Side-chain chemistry at the interface of a minibinder and CheD

A protein surface rich in lysine and arginine poses a particular problem: a partner must displace water from charged groups and exposed backbone, then supply interactions that make up for the loss. The site considered here, on the probable chemoreceptor glutamine deamidase CheD of Halorhodospira halophila, is such a surface. All complexes are modeled, and the binding outcomes are predictions drawn from them rather than measurements.

Target sequence: MQLGAFRNRGVTVPDCLPGFGHINRYWDPEHQVFAAKILPGEFYVTRGNEMIVTTLGSCVSACVRDRRLGVGGMNHFMLPVRGGDPNHWEGDPLSTATRYGNHAMEQLINRVLALGGQRQELEVKLFGGGRVLAGVTDVGKRNIEFAESYVRTEGLRLIGRDLGGQYPRKVQYFPESGRARSKKLLRTRNDTVVRREEHYLHEIDEQPVSGDVDLF

Starting minibinder, 74 residues: NYWYEWDGDDDRPRPVYDDDEFDQYDDQEDFFRRQGNFDRRDFKRFFRYLRARGLDPFNYSPEELYFMFLRFLQ

Predicted structure:
């Protein structure tokens, strides 16, 4: 519980659902809503009127909600590339990359279902997958291939997408209404987004099990 | 620059004009916000002040910038 101990101009951030205490949450006076900002490897689910925000380079975000209940969330992930083709998702269900991606999607979807969501009521929007990392490899395309295949294979309703390109994106998602916004960051220095995603990729390539950062 | 918006059940995004030039300082903004008493107008004034003096915010740690920001507010 984040009590008024946050002590931020008298605004107390409401409790989140269990498991999300580490997510950066704050009041956004511009949008007049509480916001949750997620980083690579994170996801967030809410039943309240909240905005979920992330910035995407080559990573993909899936935005998922139950349209009847207005509960939902967003993830932010990338497939590990070690031991596989960095340019192309091969679709092997036993591969580390596929299992990691399935886990990222399942963590999000299972939490929505646990809140009373029903699979036939789920709506999905996909964002990200830009070609922003250095070099000739297009890891963003690989992430897109996985995400679109997952949604298709699982029979989920994909009702919006903004994928690819050669730029980072800022994404805002409002699970209660299903409203989503995407903005290309064409005039922004990419260094922070790229460096963060390179660090994330290095971590999941070293420790791909369930996307967790294991202590040694 | 434009936000593209999907409104719940609508199937086509619509463009909404946006002239915000501060997205590149997202990490610094998050750090400042976590320190408490955050006002985005003051944040924008401070970064414009740095630009006017030829100072690149990316050459400083978030802690250094925040210390400079507190002095700027005085």
């Amino acid at each position: 519980m984040q009590l008024g101990a946050f002590r931020n101009r008298g605004v107390t951030v409401p409790d989140c659902l269990p498991g999300f205490g580490h997510i950066n949450r704050y009041w956004d006076p511009e949008h007049q809503v509480f916001a949750a900002k997620i980083l690579p490897g994170e996801f967030y689910v809410t039943r309240g009127n909240e905005m979920i925000v992330t910035t995407l380079g080559s990573c993909v975000s899936a935005c998922v909600r139950d349209r009847r209940l207005g509960v939902g969330g967003m993830n932010h992930f990338m497939l590990p590339v070690r031991g596989g083709d960095p340019n192309h998702w091969e679709g092997d269900p036993l591969s580390t990359a596929t299992r990691y991606g399935n886990h990222a999607m399942e963590q999000l979807i299972n939490r929505v279902l646990a809140l009373g969501g029903q699979r036939q009521e789920l709506e999905v929007k996909l964002f990200g997958g830009g070609r922003v990392l250095a070099g000739v490899t297009d890891v963003g395309k690989r992430n897109i291939e996985f995400a679109e295949s997952y949604v298709r294979t699982e029979g989920l309703r994909l009702i919006g997408r903004d994928l690819g390109g050669q730029y980072p994106r800022k994404v805002q998602y409002f699970p209660e209404s299903g409203r989503a916004r995407s903005k290309k960051l064409l005039r922004t220095r990419n260094d922070t987004v790229v460096r963060r995603e390179e660090h994330y990729l290095h971590e999941i390539d070293e420790q791909p099990v369930s996307g967790d950062v294991d202590l040694f | 620059n434009y936000w593209y918006e999907w409104d719940g059940d609508d199937d086509r995004p619509r463009p909404v004009y946006d002239d915000d030039e501060f997205d590149q300082y997202d990490d610094q903004e998050d750090f400042f916000r976590r320190q408490g008493n955050f006002d985005r107008r003051d944040f924008k004034r401070f970064f414009r002040y740095l630009r006017a003096r030829g100072l690149d915010p990316f050459n400083y740690s978030p802690e250094e910038l925040y210390f400079m920001f507190l002095r700027f507010l005085q």

The binder's first strand pairs with the target strand at Ala180 and Ser182, laying binder Trp3 and Trp6 across the sheet. Binder Asp18 and Asp23 form salt bridges with target Lys183, while acidic residues of the binder's first helix meet target Lys37 and Arg196. Every replacement is made in the binder and judged against the working design, the best sequence up to that point.

The first variant combines Asp9→Arg, Arg14→Val, Asp27→Glu and Glu29→Phe, and its predicted effect is slightly positive. Loop position 9 no longer holds a negative charge near target Glu123, and nearby binder Asp11 gains a backbone hydrogen bond with target Ile159. Glu27 keeps the contacts with target Thr192 and Arg196, while positions 14 and 29 make no lasting contact. Relief of repulsion is a plausible cause, although no replacement is isolated. All four enter the working design.

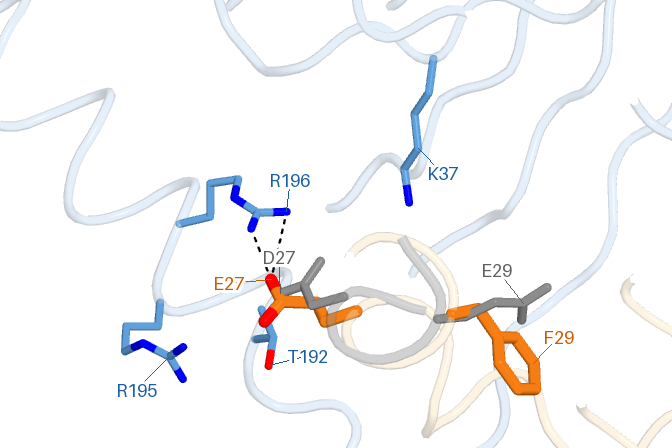
Asp27→Glu and Glu29→Phe, with old side chains in gray, new ones in orange, and target Lys37, Thr192, Arg195 and Arg196 in blue. Throughout, dashed lines are the polar contacts of just the one model drawn; only those that persist from model to model count as bonds in the text.

Gln74→Trp, at the binder's C terminus, has an essentially neutral predicted effect. Neither side chain settles against the target, so the large indole apparently adds no useful interface. Gln74 stays.

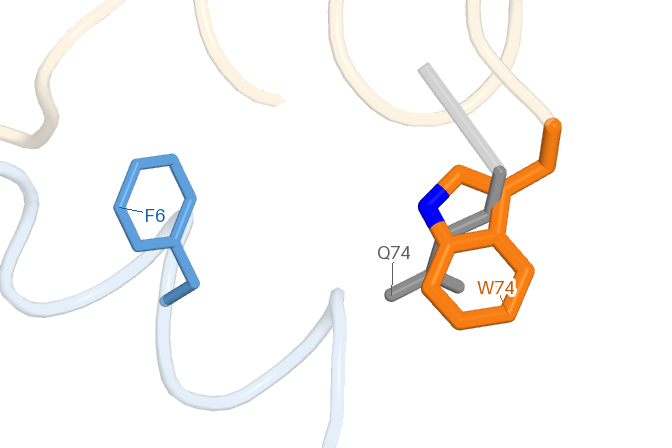
Gln74→Trp, shown with target Phe6.

For Leu70→Trp in the third helix, the predicted effect is also neutral. Leucine already rests against target Phe6, and tryptophan reaches target Leu3 as well. The wider hydrophobic contact brings no evident benefit, and leucine is retained.

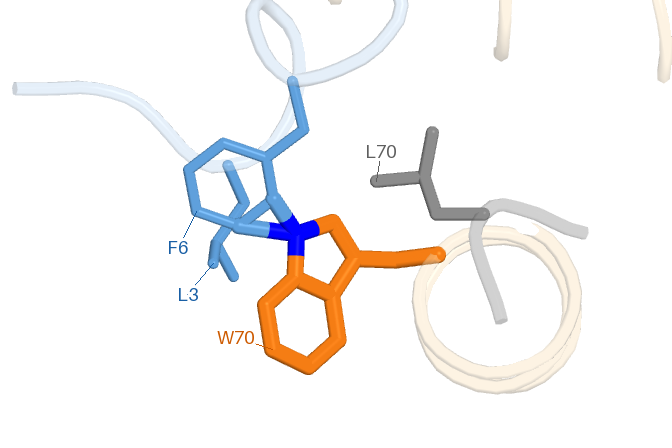
Leu70→Trp with target Leu3 and Phe6.

Pairing Tyr4→Trp with Phe58→Leu leaves predicted binding about the same. Strand position 4 bonds to target Ser182 through its backbone, which either aromatic residue can do. At loop position 58, leucine preserves the contact with target Arg189 and adds Asn190. Neither replacement is kept.

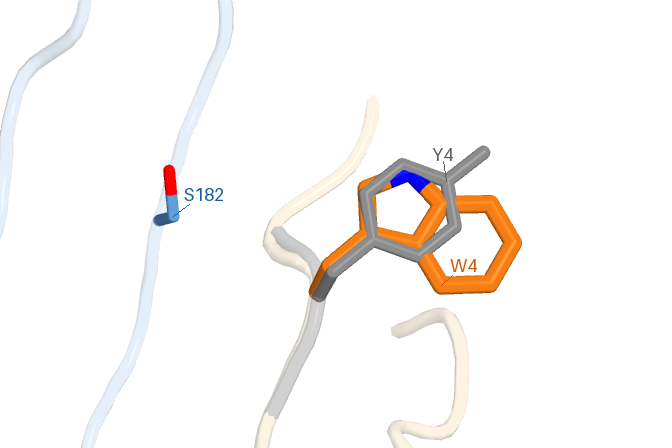
Tyr4→Trp with target Ser182.

Asp10→Glu, Asp11→Pro, Tyr17→Pro and Glu27→Asp together have a negative predicted effect. Asp11 holds a binder loop against target Ile159, Gly160 and Arg161, whereas proline, with neither an amide hydrogen nor a carboxylate, loses these contacts. Pro17 may distort the second strand, since neighboring Asp18 loses its salt bridge to target Lys183. Position 10 gives up a marginal contact, position 27 keeps its partners, and the binder shifts on the target. The prolines are likely but unproven causes, and the set is discarded.

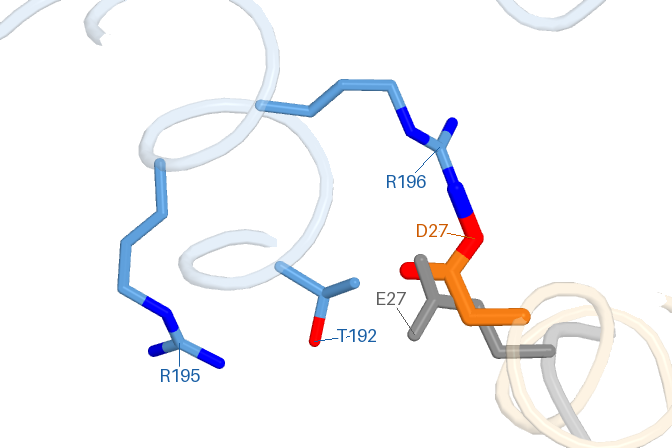
Glu27→Asp with target Thr192, Arg195 and Arg196.

The predicted effect of Glu5→Asp, in the first strand, is negative. The charge is conserved, but the shorter side chain forms its salt bridge with target Arg179 instead of Arg181. Hydrogen bonds from binder Asn1 to target Lys184 and from binder Asp11 to target Ile159 also disappear. Glutamate's extra methylene may let it reach Arg181 without disturbing the strand, and Glu5 remains.

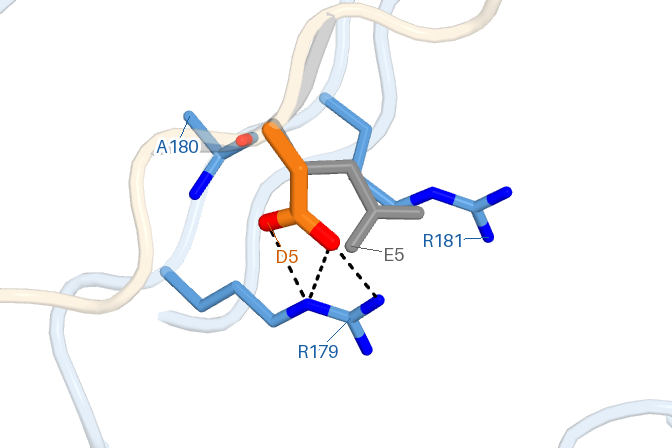
Glu5→Asp with target Arg179, Ala180 and Arg181.

With Glu5→Thr and Phe22→Asp, the predicted effect is strongly negative. Threonine lies against target Arg179 and Arg181 but cannot form a salt bridge, and the same hydrogen bonds of binder Asn1 and Asp11 are lost. Loop position 22 has no stable target contact in either form, so any harm there may arise within the binder. The two contributions cannot be separated, and both replacements are dropped.

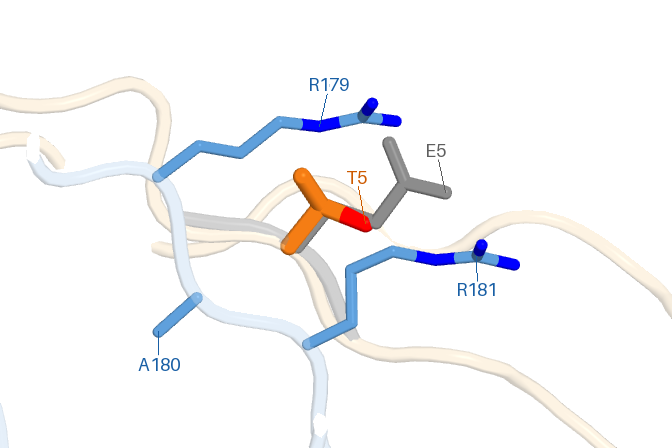
Glu5→Thr with target Arg179, Ala180 and Arg181.

Gln24→Phe, in the loop before the first helix, has a large negative predicted effect. Glutamine sits against target Thr188, but with phenylalanine the binder cannot be placed reliably on the target. There are thus no trustworthy new contacts to explain the result. Gln24 is retained.

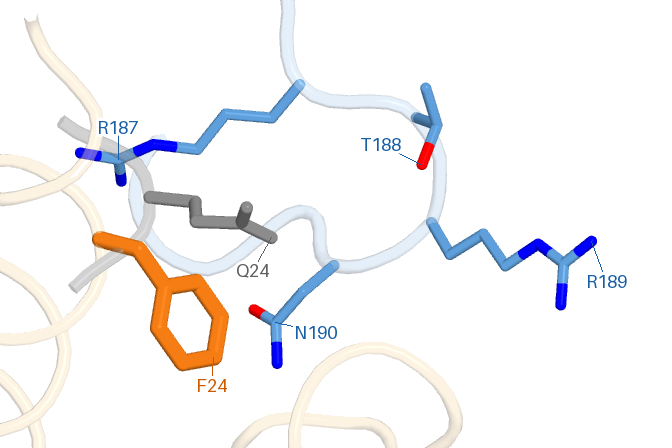
Gln24→Phe with target Arg187, Thr188, Arg189 and Asn190.

In the third helix, Tyr66→Ile gives a negative predicted effect. Both residues touch target Leu3, so the local contacts offer little explanation. Elsewhere, binder Asp23 loses its salt bridge to target Lys170 while new hydrogen bonds form to target Arg189, suggesting an indirect rearrangement. The working design keeps tyrosine.

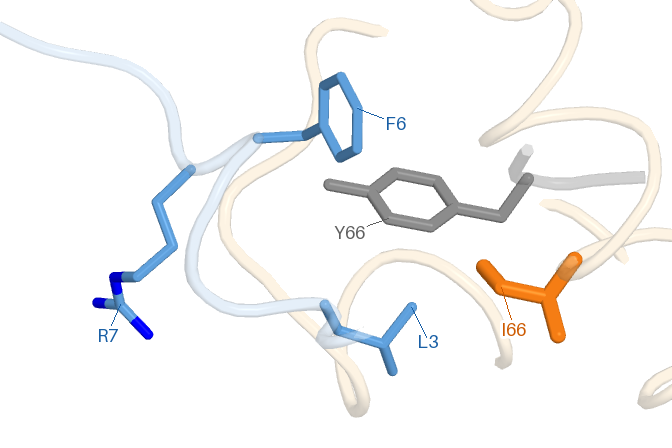
Tyr66→Ile with target Leu3, Phe6 and Arg7.

Arg40→His, in the second helix, has a slightly positive predicted effect. Arginine places a positive charge near target Lys170, whereas the smaller, mostly uncharged histidine rests against target Pro29. Several salt bridges from the first helix also change partners. Trading repulsion for a ring contact probably helps, and His40 is carried forward.

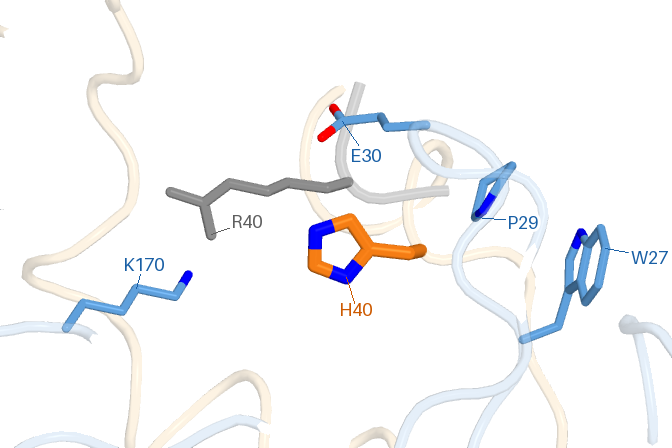
Arg40→His with target Trp27, Pro29, Glu30 and Lys170.

For Arg33→Val in the first helix, the predicted effect is again slightly positive. Arginine touches target Tyr26 but brings its charge close to target Lys37. Valine keeps the Tyr26 contact, adds target Asn24 and removes the charge, while binder Phe29 now meets Tyr26 too. A compact nonpolar residue appears to suit this patch, and Val33 joins the working design.

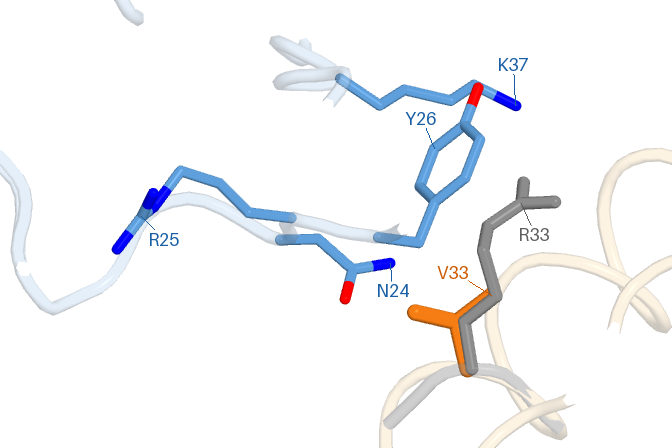
Arg33→Val with target Asn24, Arg25, Tyr26 and Lys37.

The variant Leu73→Phe, near the end of the third helix, has a negative predicted effect. Phenylalanine reaches target Leu3, where leucine makes no persistent contact, but binder Asp30 loses its close packing with target Lys37. The peripheral gain may come at the expense of fit elsewhere. Leu73 stays.

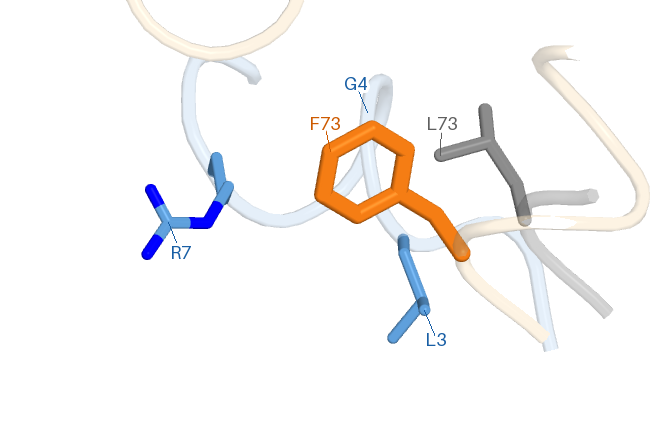
Leu73→Phe with target Leu3, Gly4 and Arg7.

When Gly36→Ile is combined with His40→Tyr, the predicted effect is positive. Tyrosine exchanges the contact with target Pro29 for one with Tyr26, and its backbone hydrogen-bonds to that of target Trp27. Isoleucine only grazes the target, around Asn24 and the N terminus, but may stiffen a loop that glycine leaves flexible. Binder Asp26 also gains a hydrogen bond to target Thr55. The credit belongs to the pair, and both are adopted.

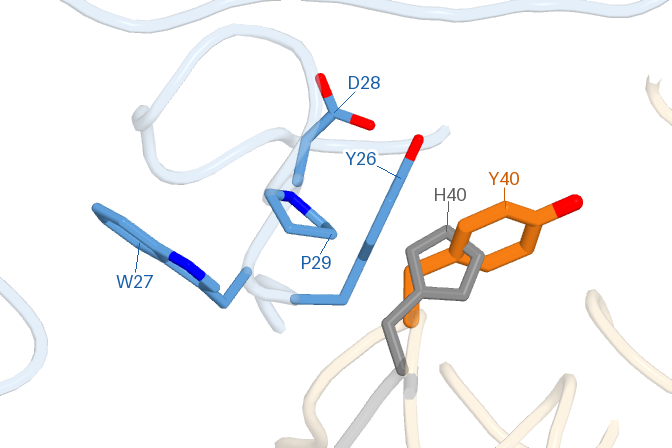
His40→Tyr with target Tyr26, Trp27, Asp28 and Pro29.

Val33→Arg, Ile36→Gly, Tyr40→Leu and Phe58→Tyr jointly produce a strongly negative predicted effect. Arg33 loses valine's contacts with target Asn24, and Gly36 only skims the surface. Leu40 lies against target Pro29 and Glu30, giving up Tyr26 and the backbone bond to Trp27, while Tyr58 still meets target Arg189. A weaker hold on target residues 24 to 27 is the likely explanation, though no single replacement can be blamed. None is kept.

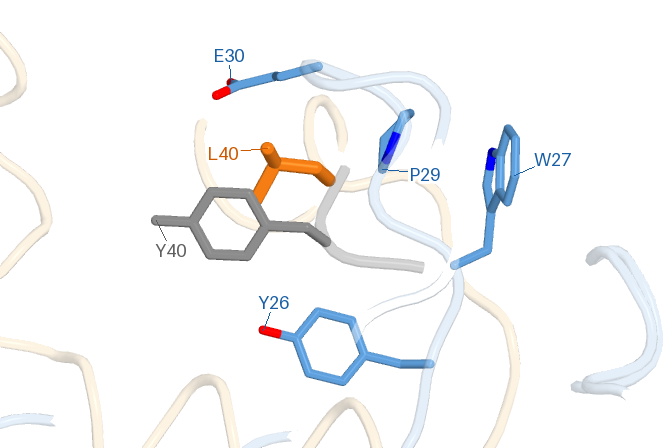
Tyr40→Leu with target Tyr26, Trp27, Pro29 and Glu30.

The predicted effect of Asp30→Asn with Phe58→Gln is negative. In the first helix, Asp30 forms salt bridges with target Lys37 and Arg196, which the neutral amide reduces to a hydrogen bond with Lys37. Gln58 scarcely reaches target Arg189, against which the phenyl ring rests. Either loss could account for the result, and the working design is unchanged.

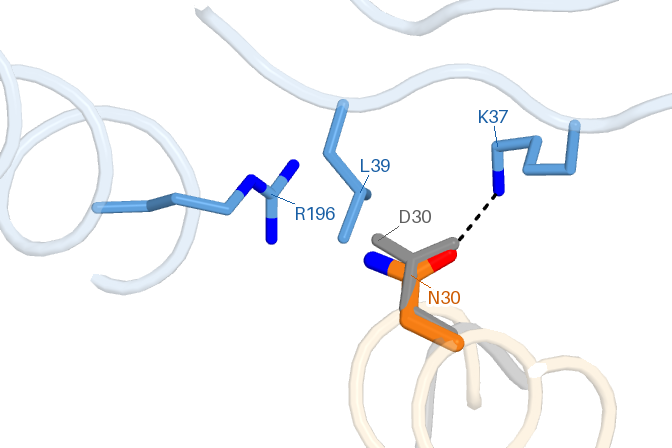
Asp30→Asn with target Lys37, Leu39 and Arg196.

The best design overall therefore carries Asp9→Arg, Arg14→Val, Asp27→Glu, Glu29→Phe, Arg33→Val, Gly36→Ile and Arg40→Tyr. Its interface is modeled with confidence, and the predicted effect relative to the start is strongly positive.

Final sequence: NYWYEWDGRDDRPVPVYDDDEFDQYDEQFDFFVRQINFDYRDFKRFFRYLRARGLDPFNYSPEELYFMFLRFLQ

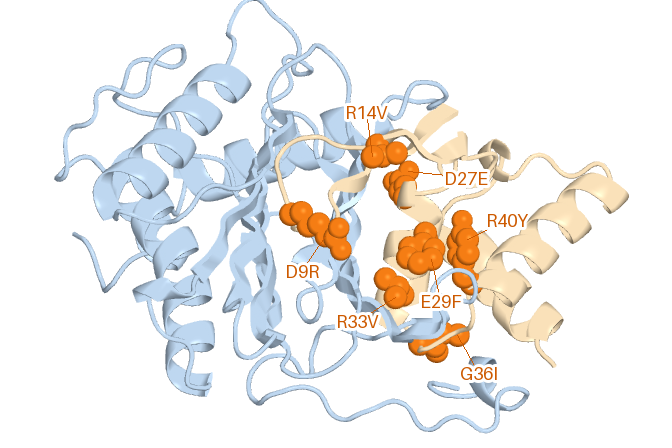
The final complex, with the target in pale blue, the binder in pale orange and side chains that differ from the start as orange spheres.

The predictions favor a binder that pairs its first strand with target residues 180 to 184, with Trp3 and Trp6, both untested by replacement, covering the sheet. Glutamate is preferred at binder position 5, where it reaches target Arg181. The best design also uses carboxylates at 18, 23, 26, 27, 30 and 56 to meet the target's lysines and arginines, and Asp11 to hold a loop against its backbone. Around target Tyr26, the favored arrangement is a small nonpolar residue at binder position 33 and tyrosine at 40, accompanied by isoleucine at 36. Phenylalanine or leucine appears to serve at 58, and Gln24 and Tyr66 are best retained. The predictions argue against arginine at 33 or 40, near target lysines, and against shortening Glu5; less directly, they disfavor neutralizing Asp30 or placing prolines at 11 and 17. Extra aromatic bulk at 70, 73 or 74 offers no predicted gain, even where it adds contact.